Client: My target is a bacterial polysialic acid O-acetyltransferase, or possibly one domain of it: MEVVILNNLIKDAKYLDIKSAPVVIEDHVWIGFNVAILKRVTIGKVAIIGAGSVVTQDVEPFTVVAGNPAKIIKRL

My starting antibody Fv is: VH: QVQLQESGPGLVKPSQTLSLTCSFSGFLFIYSPIKLGWIRQPSGKGLEWLAYIDFDGSTYYNPSLKSRLTISKDTSKNQVSLKITSVTAADTAVYFCARAYFNNFDYWGQGTLVTVSS VL: DIQMTQSTSSLSASVGDRVTITCRASQRIENLLAWYQQKPGKAVKLLIYYASRLQSGVPSRFSGSGSGTDYTLTISSLQQEDFATYFCQQHYSSSITFGQGTKLEIK

A model of the two together, with the target as the first chain:
């Protein structure tokens, strides 16, 4: 599965480094509301992203991350 | 289907540089958790990770060998290459190309034997 | 470097046996451990990742367990095609390391 999500910089239009960089969200990912995911990030399958998080790096499968920047809280 | 194929010289003399090439197909090397790299196995011994490279060109090396290793890629040819300088008999091994996905090697080539001998 | 030790280098078993192969890390690795199968003339195959997760396409008779420093690979009912060498691998540190391997042989 490939999902192209431009980061919230499209909302701002001020970050000229935004290109067609894929954001990939794999199967069975749960994302809390108000999450920002930066460009070229892959969220591995069965990952859980806490609400209000800013995801700046790849998220390993079967992990819970939260915060700004998002950090591993728990491995499932 | 993912395929990885190693190409190497077979025989290299001591003190020379060993050059290996891996040709890959069946996936796009544009996906951030994927790295391509090299693992070797001396005869009758275990596996030793050498290096891998990601799609943006970042390189990662086994620290014990880093001074002798150079990994590179040629995206237009779907190739990843490894050079090992100043080889000795200890560098005789089967060399595997492998793909890492979140640092688990999910696809491997068949391996190519390189012998370092006078 | 994190050393990965497979204390048994060779193990003999018969078809139908339950087989357990062990791997010990020199420090805690937080389940960032994989198991691989190597057969002569074939590409190495990933079996288990994150200590206990079964790779797609791998038969369910393979399972992984363990935590901290001690990990196991179990084959619940050995098949003829399972005779191979098995390696563990950690990626907790940036320097990836493998165990020395355990060869599973026909009795």
């Amino acid at each position: 599965m490939e999902v192209v999500i431009l980061n919230n910089l499209i909302k701002d239009a001020k970050y000229l480094d935004i290109k067609s960089a894929p954001v990939v969200i794999e199967d069975h990912v749960w994302i809390g509301f108000n999450v920002a995911i930066l460009k070229r990030v892959t969220i591995g399958k069965v990952a859980i992203i806490g609400a209000g998080s800013v995801v700046t790096q790849d998220v390993e499968p079967f992990t819970v991350v939260a915060g700004n920047p998002a950090k591993i809280i728990k491995r499932l | 289907q993912v395929q990885l194929q190693e190409s190497g010289p077979g025989l290299v003399k001591p003190s020379q540089t060993l050059s290996l090439t891996c040709s890959f197909s069946g996936f796009l090397f544009i996906y951030s958790p994927i790295k391509l790299g090299w693992i070797r196995q001396p005869s009758g011994k275990g596996l030793e990770w050498l290096a891998y490279i990601d799609f943006d060109g970042s390189t990662y090396y086994n620290p014990s060998l880093k001074s002798r290793l150079t990994i590179s890629k040629d995206t237009s040819k779907n190739q990843v290459s490894l050079k090992i300088t100043s080889v000795t008999a200890a560098d005789t091994a089967v060399y595997f190309c492998a793909r890492a996905y979140f640092n688990n090697f999910d696809y491997w080539g068949q391996g190519t034997l390189v012998t370092v001998s006078s | 470097d994190i050393q990965m030790t497979q204390s048994t280098s060779s193990l003999s078993a018969s078809v139908g046996d339950r087989v357990t192969i062990t791997c010990r890390a020199s420090q805690r690795i937080e389940n960032l451990l994989a198991w691989y199968q190597q057969k002569p003339g074939k590409a190495v195959k990933l079996l288990i990742y994150y200590a206990s997760r079964l790779q797609s396409g791998v038969p369910s008779r393979f399972s992984g367990s363990g935590s901290g420093t001690d990990y196991t690979l179990t084959i619940s009912s050995l098949q003829q095609e399972d005779f191979a060498t098995y390696f563990c691998q950690q990626h907790y540190s940036s320097s990836i390391t493998f165990g020395q391997g355990t060869k599973l042989e026909i009795k």

Where do they meet?

Consultant: Mostly on target loops, where Thr42, Pro61 and Phe62 offer packing surfaces among acidic Glu26, Asp58 and Glu60 and basic Arg40 and Lys45. A strand contributes Arg75. Target residues go unprefixed, while H: and L: mark the antibody's heavy and light chains, each numbered sequentially. All structures and binding changes here are computed, not measured. Each candidate is compared with the reference, the best design so far.

Client: H:Tyr31 in CDR-H1 rests against Val24. With valine in its place, does the binder hold on any differently?

Consultant: Not really; the predicted hold is about the same, so tyrosine stays. Valine only grazes Thr42, and H:Pro33 gains contact with Asp58. The aromatic ring seems dispensable.

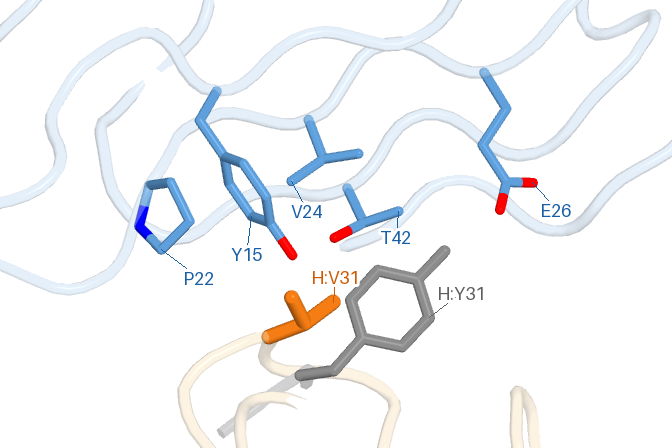
Valine in place of H:Tyr31 near Val24 and Thr42, with the old side chain gray, the new orange and target residues blue. Here and below, any dashes link polar atoms that lie close in one sampled model; a bond that most other predictions lack is treated as absent in the text.

Client: L:Tyr50 in CDR-L2 lies against Pro61 and Phe62. Would tryptophan there mature affinity?

Consultant: No, it erodes predicted affinity. No reliable pose emerges; perhaps the larger ring fits poorly.

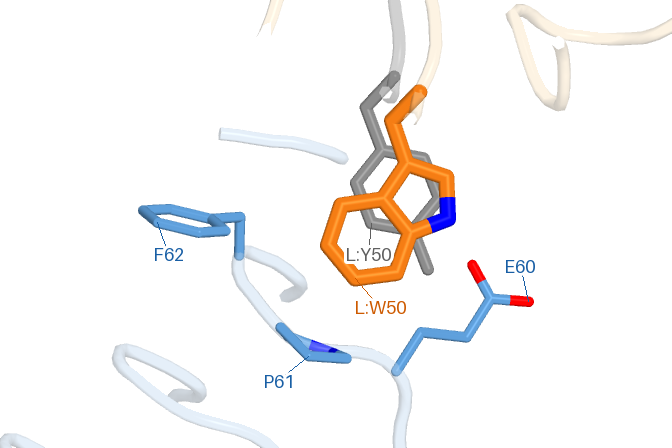
Tryptophan in place of L:Tyr50, beside Glu60, Pro61 and Phe62.

Client: In CDR-H3, H:Tyr101 hydrogen-bonds to Glu26, and H:Phe102 covers Thr42, Gly44 and Asp58 through Pro61. L:Leu32 touches Arg75, and L:Tyr49 meets Lys45 and Phe62. Do leucines at both heavy positions, isoleucine at L:32 and arginine at L:49 leave binding intact?

Consultant: No, they impair predicted binding, and the pose is uncertain. Losing the broad phenylalanine ring or putting arginine near Lys45 could hurt, but neither is isolated.

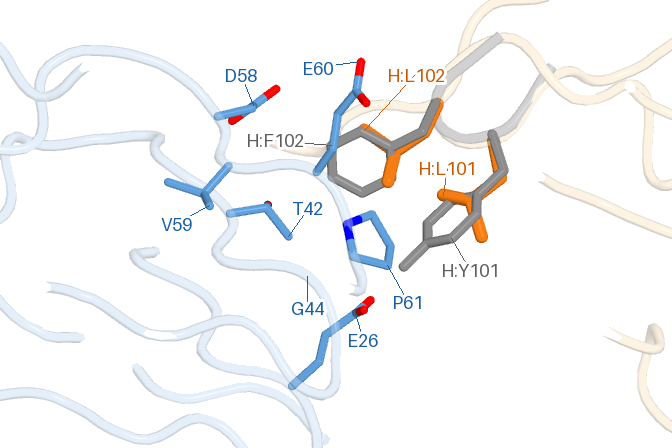
Leucines in place of H:Tyr101 and H:Phe102, overlaid on the earlier pose near Glu26, Thr42 and Pro61.

Client: Take valine in place of H:Tyr31, arginine in place of H:Ser32, serine in place of H:Tyr60 and lysine in place of H:Tyr101. The old serine hydrogen-bonds to Thr42, Asp58 and Arg40's backbone; the tyrosines touch Val24, nothing steadily, and Glu26, respectively. Is the association less stable?

Consultant: No, it is predicted to be more stable, and all four substitutions enter the reference. H:Arg32 keeps the backbone bond, despite Arg40's like charge, and forms a salt bridge with Asp58. H:Lys101 pairs with Glu26, and H:Asp56 with Arg40. Charge pairing probably helps, though no single substitution can take credit.

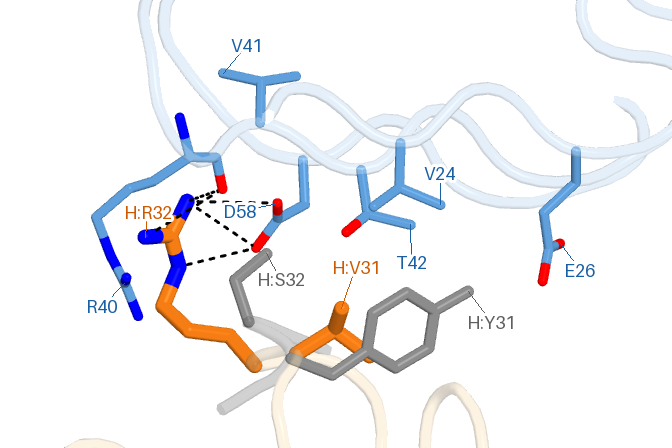
Arginine in place of H:Ser32 and valine in place of H:Tyr31, near Val24, Arg40 and Asp58.

Client: H:Pro33 in CDR-H1 now sits against Thr42 and Asp58. Does leucine there change the hold?

Consultant: Yes, the modelled hold is far weaker, with no dependable pose. Leucine may crowd the site or loosen the loop.

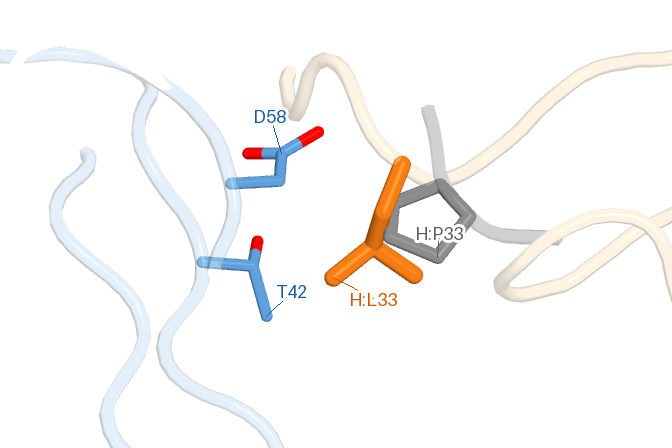
Leucine in place of H:Pro33, beside Thr42 and Asp58.

Client: Would the smaller alanine, at that same contact, mature affinity?

Consultant: No, predicted affinity drops sharply, again without a clear pose. Bulk alone cannot explain both results, so proline's backbone constraint probably matters.

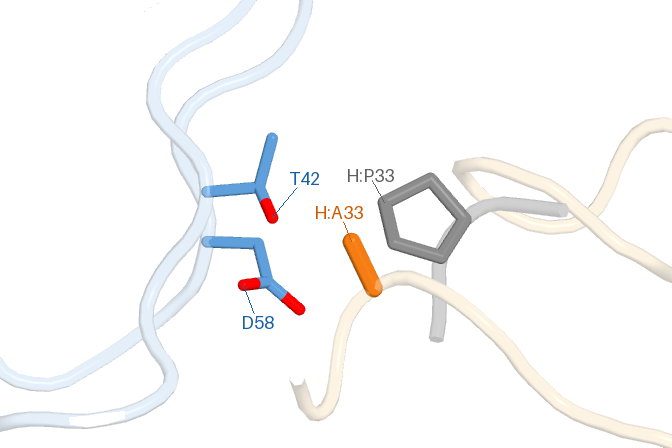
Alanine in place of H:Pro33, beside Thr42 and Asp58.

Client: H:Asp56 in CDR-H2 pairs with Arg40. Does glutamate there leave binding intact?

Consultant: No, it impairs computed binding. The bridge survives and L:Tyr50 gains a bond to Glu60, but H:Pro33 leaves Asp58, and L:Glu30 and L:Leu32 both lose Arg75. The extra methylene may shift the whole Fv.

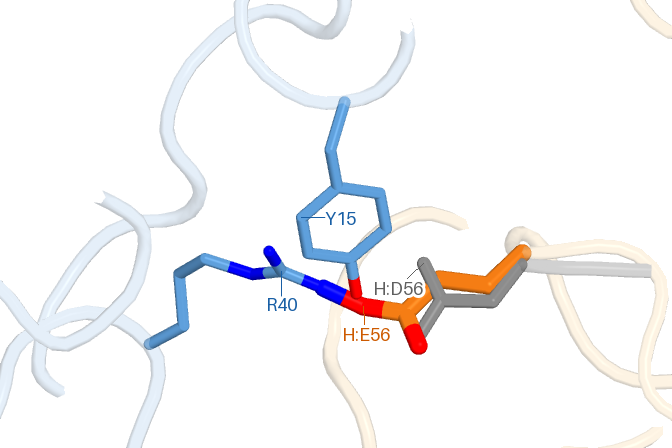
Glutamate in place of H:Asp56 near Tyr15 and Arg40, with the old binder overlaid on the new pose.

Client: Suppose H:Arg32 and H:Lys101, which bridge to Asp58 and Glu26, revert to serine and tyrosine. Add alanine in place of H:Phe55, which skims Arg40, and tyrosine in place of L:Arg53, which meets Phe62 and Leu76's backbone. Is the association less stable?

Consultant: Yes, predicted stability falls. L:Tyr53 preserves the arginine's contacts and H:Ala55 makes no steady ones. Two salt bridges become hydrogen bonds, a plausible but unisolated cause.

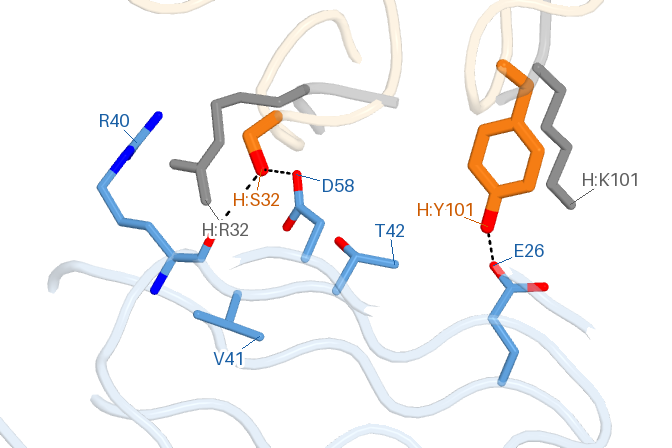
Serine in place of H:Arg32 and tyrosine in place of H:Lys101, near Glu26, Arg40 and Asp58.

Client: H:Val31 brushes Val24 and Thr42, and L:Leu32 touches Arg75. L:Tyr49 and L:Arg53 share Phe62 and bond to Lys45 and Leu76, respectively. With serine, valine, phenylalanine and leucine, in that order, does the hold change?

Consultant: Yes, much of the predicted hold is lost. Phenylalanine and leucine cannot make those side-chain hydrogen bonds, but without a trustworthy pose the cause stays open.

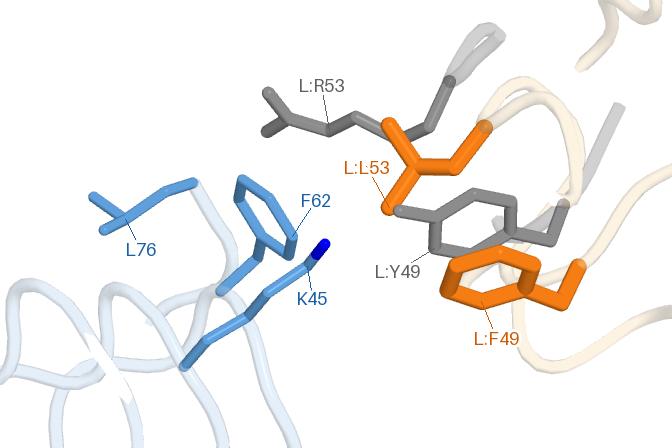
Leucine in place of L:Arg53 and phenylalanine in place of L:Tyr49, near Lys45, Phe62 and Leu76.

Client: Would isoleucine in place of H:Arg32, the partner of Arg40 and Asp58, mature affinity?

Consultant: No, it severely erodes predicted affinity and leaves the pose unresolved. This spot seems to need a hydrogen-bonding side chain, which serine and arginine both supply.

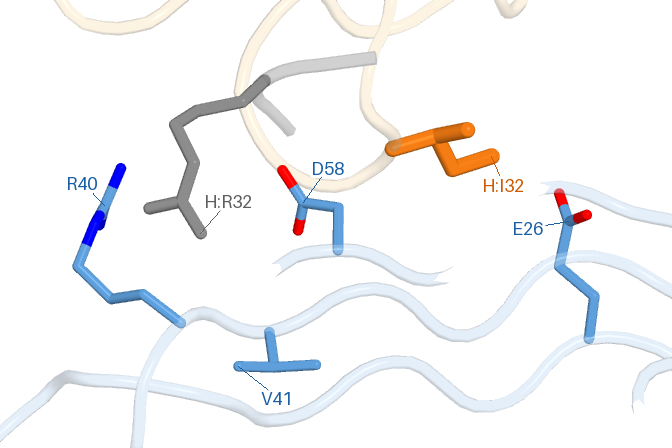
Isoleucine in place of H:Arg32, overlaid on the earlier pose near Arg40 and Asp58.

Client: Framework residue L:Tyr49 hydrogen-bonds to Lys45 and leans on Phe62. Does glutamate there leave binding intact?

Consultant: Yes, and predicted binding improves greatly, making this the reference. Glutamate gives up Phe62 but forms a salt bridge with Lys45, probably the more valuable contact. L:Tyr50 also engages Glu60, and H:Ile30 reaches Pro22.

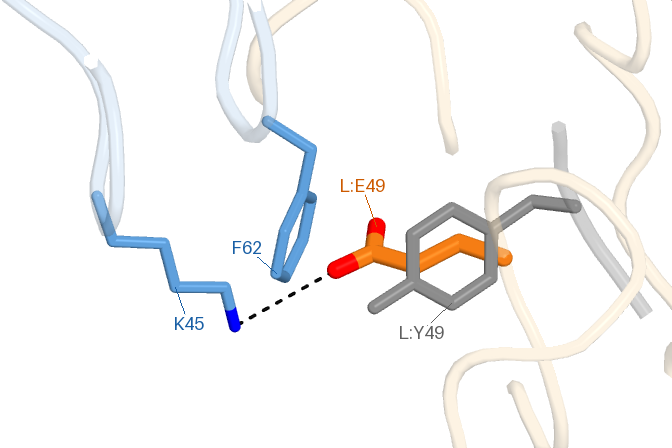
Glutamate in place of L:Tyr49, beside Lys45 and Phe62.

Client: L:Tyr50 now bonds to Glu60 while covering it, Pro61 and Phe62. Does isoleucine there make the association less stable?

Consultant: Yes, far less stable in the model. Isoleucine retains Pro61 and Phe62 but loses Glu60, as does L:His91, and H:Ile30 leaves Pro22. Hydrophobic packing alone appears insufficient.

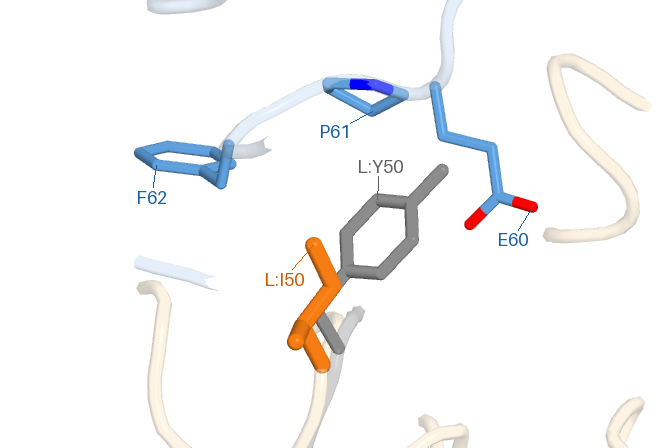
Isoleucine in place of L:Tyr50, beside Glu60, Pro61 and Phe62.

Client: With glutamine in place of H:Pro33, against Thr42 and Asp58, is the hold different?

Consultant: Yes, it is predicted to be much weaker. Glutamine keeps both contacts and even hydrogen-bonds to Asp58, so contacts don't explain the loss. Loop rigidity might.

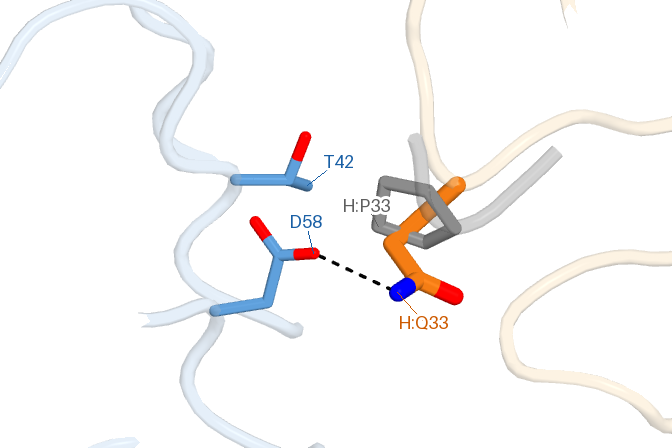
Glutamine in place of H:Pro33, beside Thr42 and Asp58.

Client: L:Arg53 in CDR-L2 touches Phe62 and bonds to Leu76's backbone. Would serine there mature affinity?

Consultant: No, predicted affinity stays flat, and arginine remains. Serine keeps Phe62 and bonds to Lys45 instead, apparently an even trade.

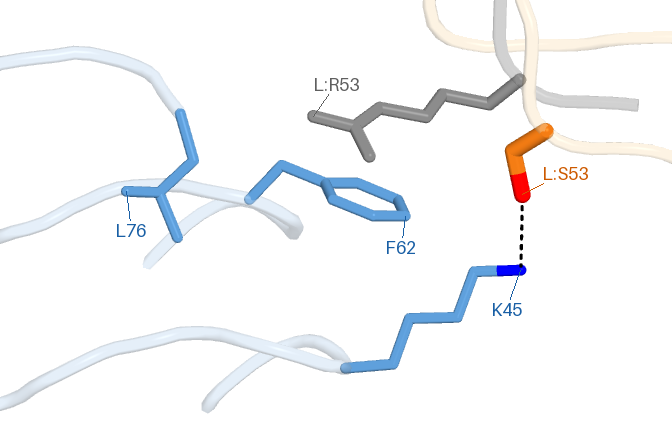
Serine in place of L:Arg53, near Lys45, Phe62 and Leu76.

Client: In the current reference, does leucine in place of H:Pro33, still against Thr42 and Asp58, leave binding intact?

Consultant: No, predicted binding again suffers badly, with no settled pose. The added light-chain salt bridge seems unable to compensate.

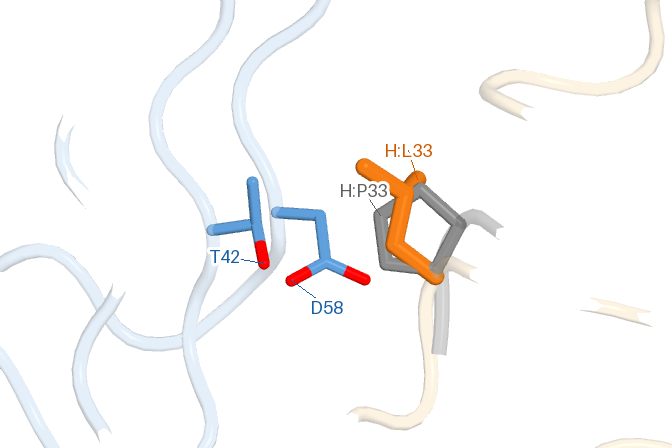
Leucine in place of H:Pro33, near Thr42 and Asp58.

Client: H:Phe55 in CDR-H2 now has no lasting target contact. Does alanine alone there make the association less stable?

Consultant: No, computed stability rises, and this becomes the reference. Alanine only grazes Arg40, while H:Ile30 trades Pro22 for a hydrogen bond from its own backbone to Arg40. Removing bulk may let that region settle. The earlier candidate containing this alanine perhaps masked the benefit with other substitutions.

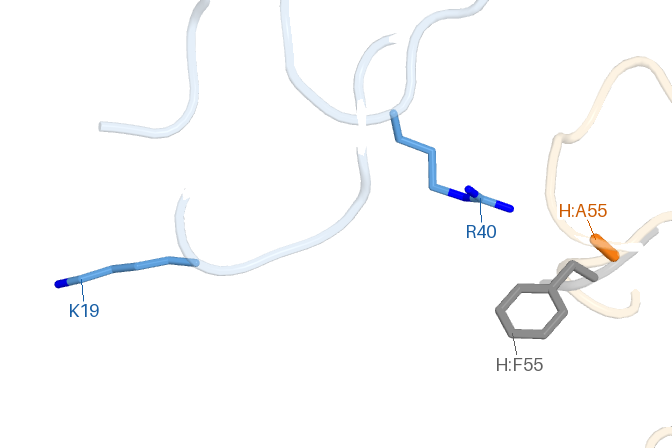
Alanine in place of H:Phe55, near Lys19 and Arg40.

Client: Consider threonine in place of H:Ile30, which bonds to Arg40, and asparagine in place of H:Asp54, which has no steady contact. Add tyrosines in place of H:Val31, brushing Val24, Arg40 and Thr42, and L:Arg53, on Phe62 and Leu76. Does the hold change?

Consultant: Yes, the predicted hold weakens greatly. H:Tyr31 bonds to Asp17 and meets Pro22 and Val24, but the Leu76 bond disappears, as do the bonds to Arg40 from H:30, H:Arg32 and H:Asp56. Disrupting that network probably outweighs the gains, though no one substitution can be blamed.

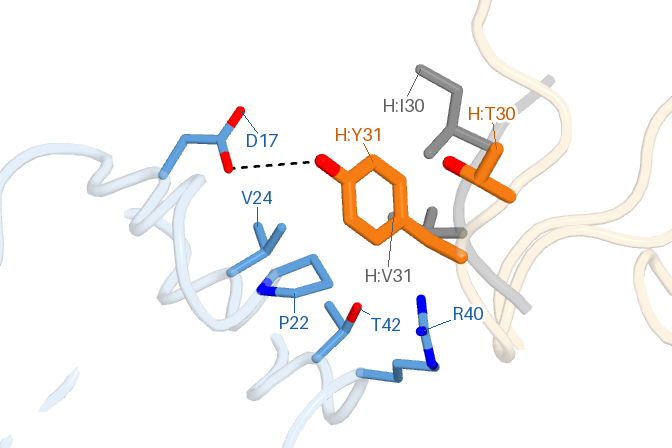
Tyrosine in place of H:Val31 and threonine in place of H:Ile30, near Asp17, Pro22, Val24 and Arg40.

Client: Which design comes out best?

Consultant: The one carrying H:Val31, H:Arg32, H:Ala55, H:Ser60, H:Lys101 and L:Glu49. It has a confidently modelled interface and is predicted to bind far better than the start: VH: QVQLQESGPGLVKPSQTLSLTCSFSGFLFIVRPIKLGWIRQPSGKGLEWLAYIDADGSTSYNPSLKSRLTISKDTSKNQVSLKITSVTAADTAVYFCARAKFNNFDYWGQGTLVTVSS VL: DIQMTQSTSSLSASVGDRVTITCRASQRIENLLAWYQQKPGKAVKLLIEYASRLQSGVPSRFSGSGSGTDYTLTISSLQQEDFATYFCQQHYSSSITFGQGTKLEIK

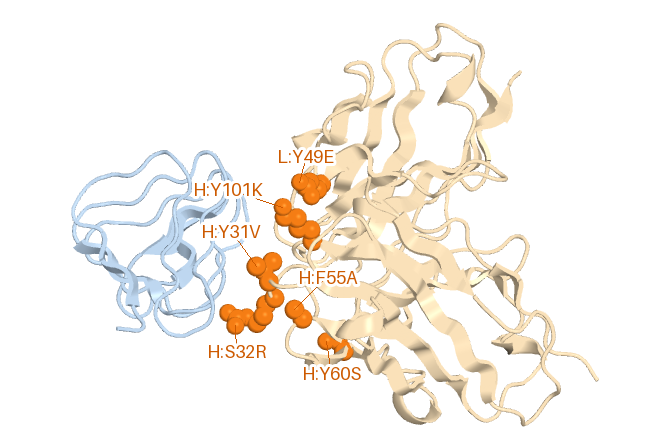
The final complex, with the target pale blue, the binder pale orange and side chains that differ from the start as orange spheres.

Client: So what does this target want from a binder?

Consultant: The predictions favor complementary charges around aromatic packing. L:Glu49 against Lys45 has the clearest support. H:Arg32 against Asp58 and H:Lys101 against Glu26 are favored as part of a group, while H:Asp56 and L:Glu30 pair with Arg40 and Arg75. H:Phe102 covers the patch around Thr42 and Pro61, and L:Tyr50 combines packing with a bond to Glu60. Proline suits H:33 and a small side chain suits H:55, while H:31 and L:53 each tolerate some change.

They disfavor replacing that proline, putting a hydrophobic residue at H:32, lengthening H:Asp56, exchanging L:Tyr50 for a bulkier or purely aliphatic residue, and disturbing the bonds around Arg40.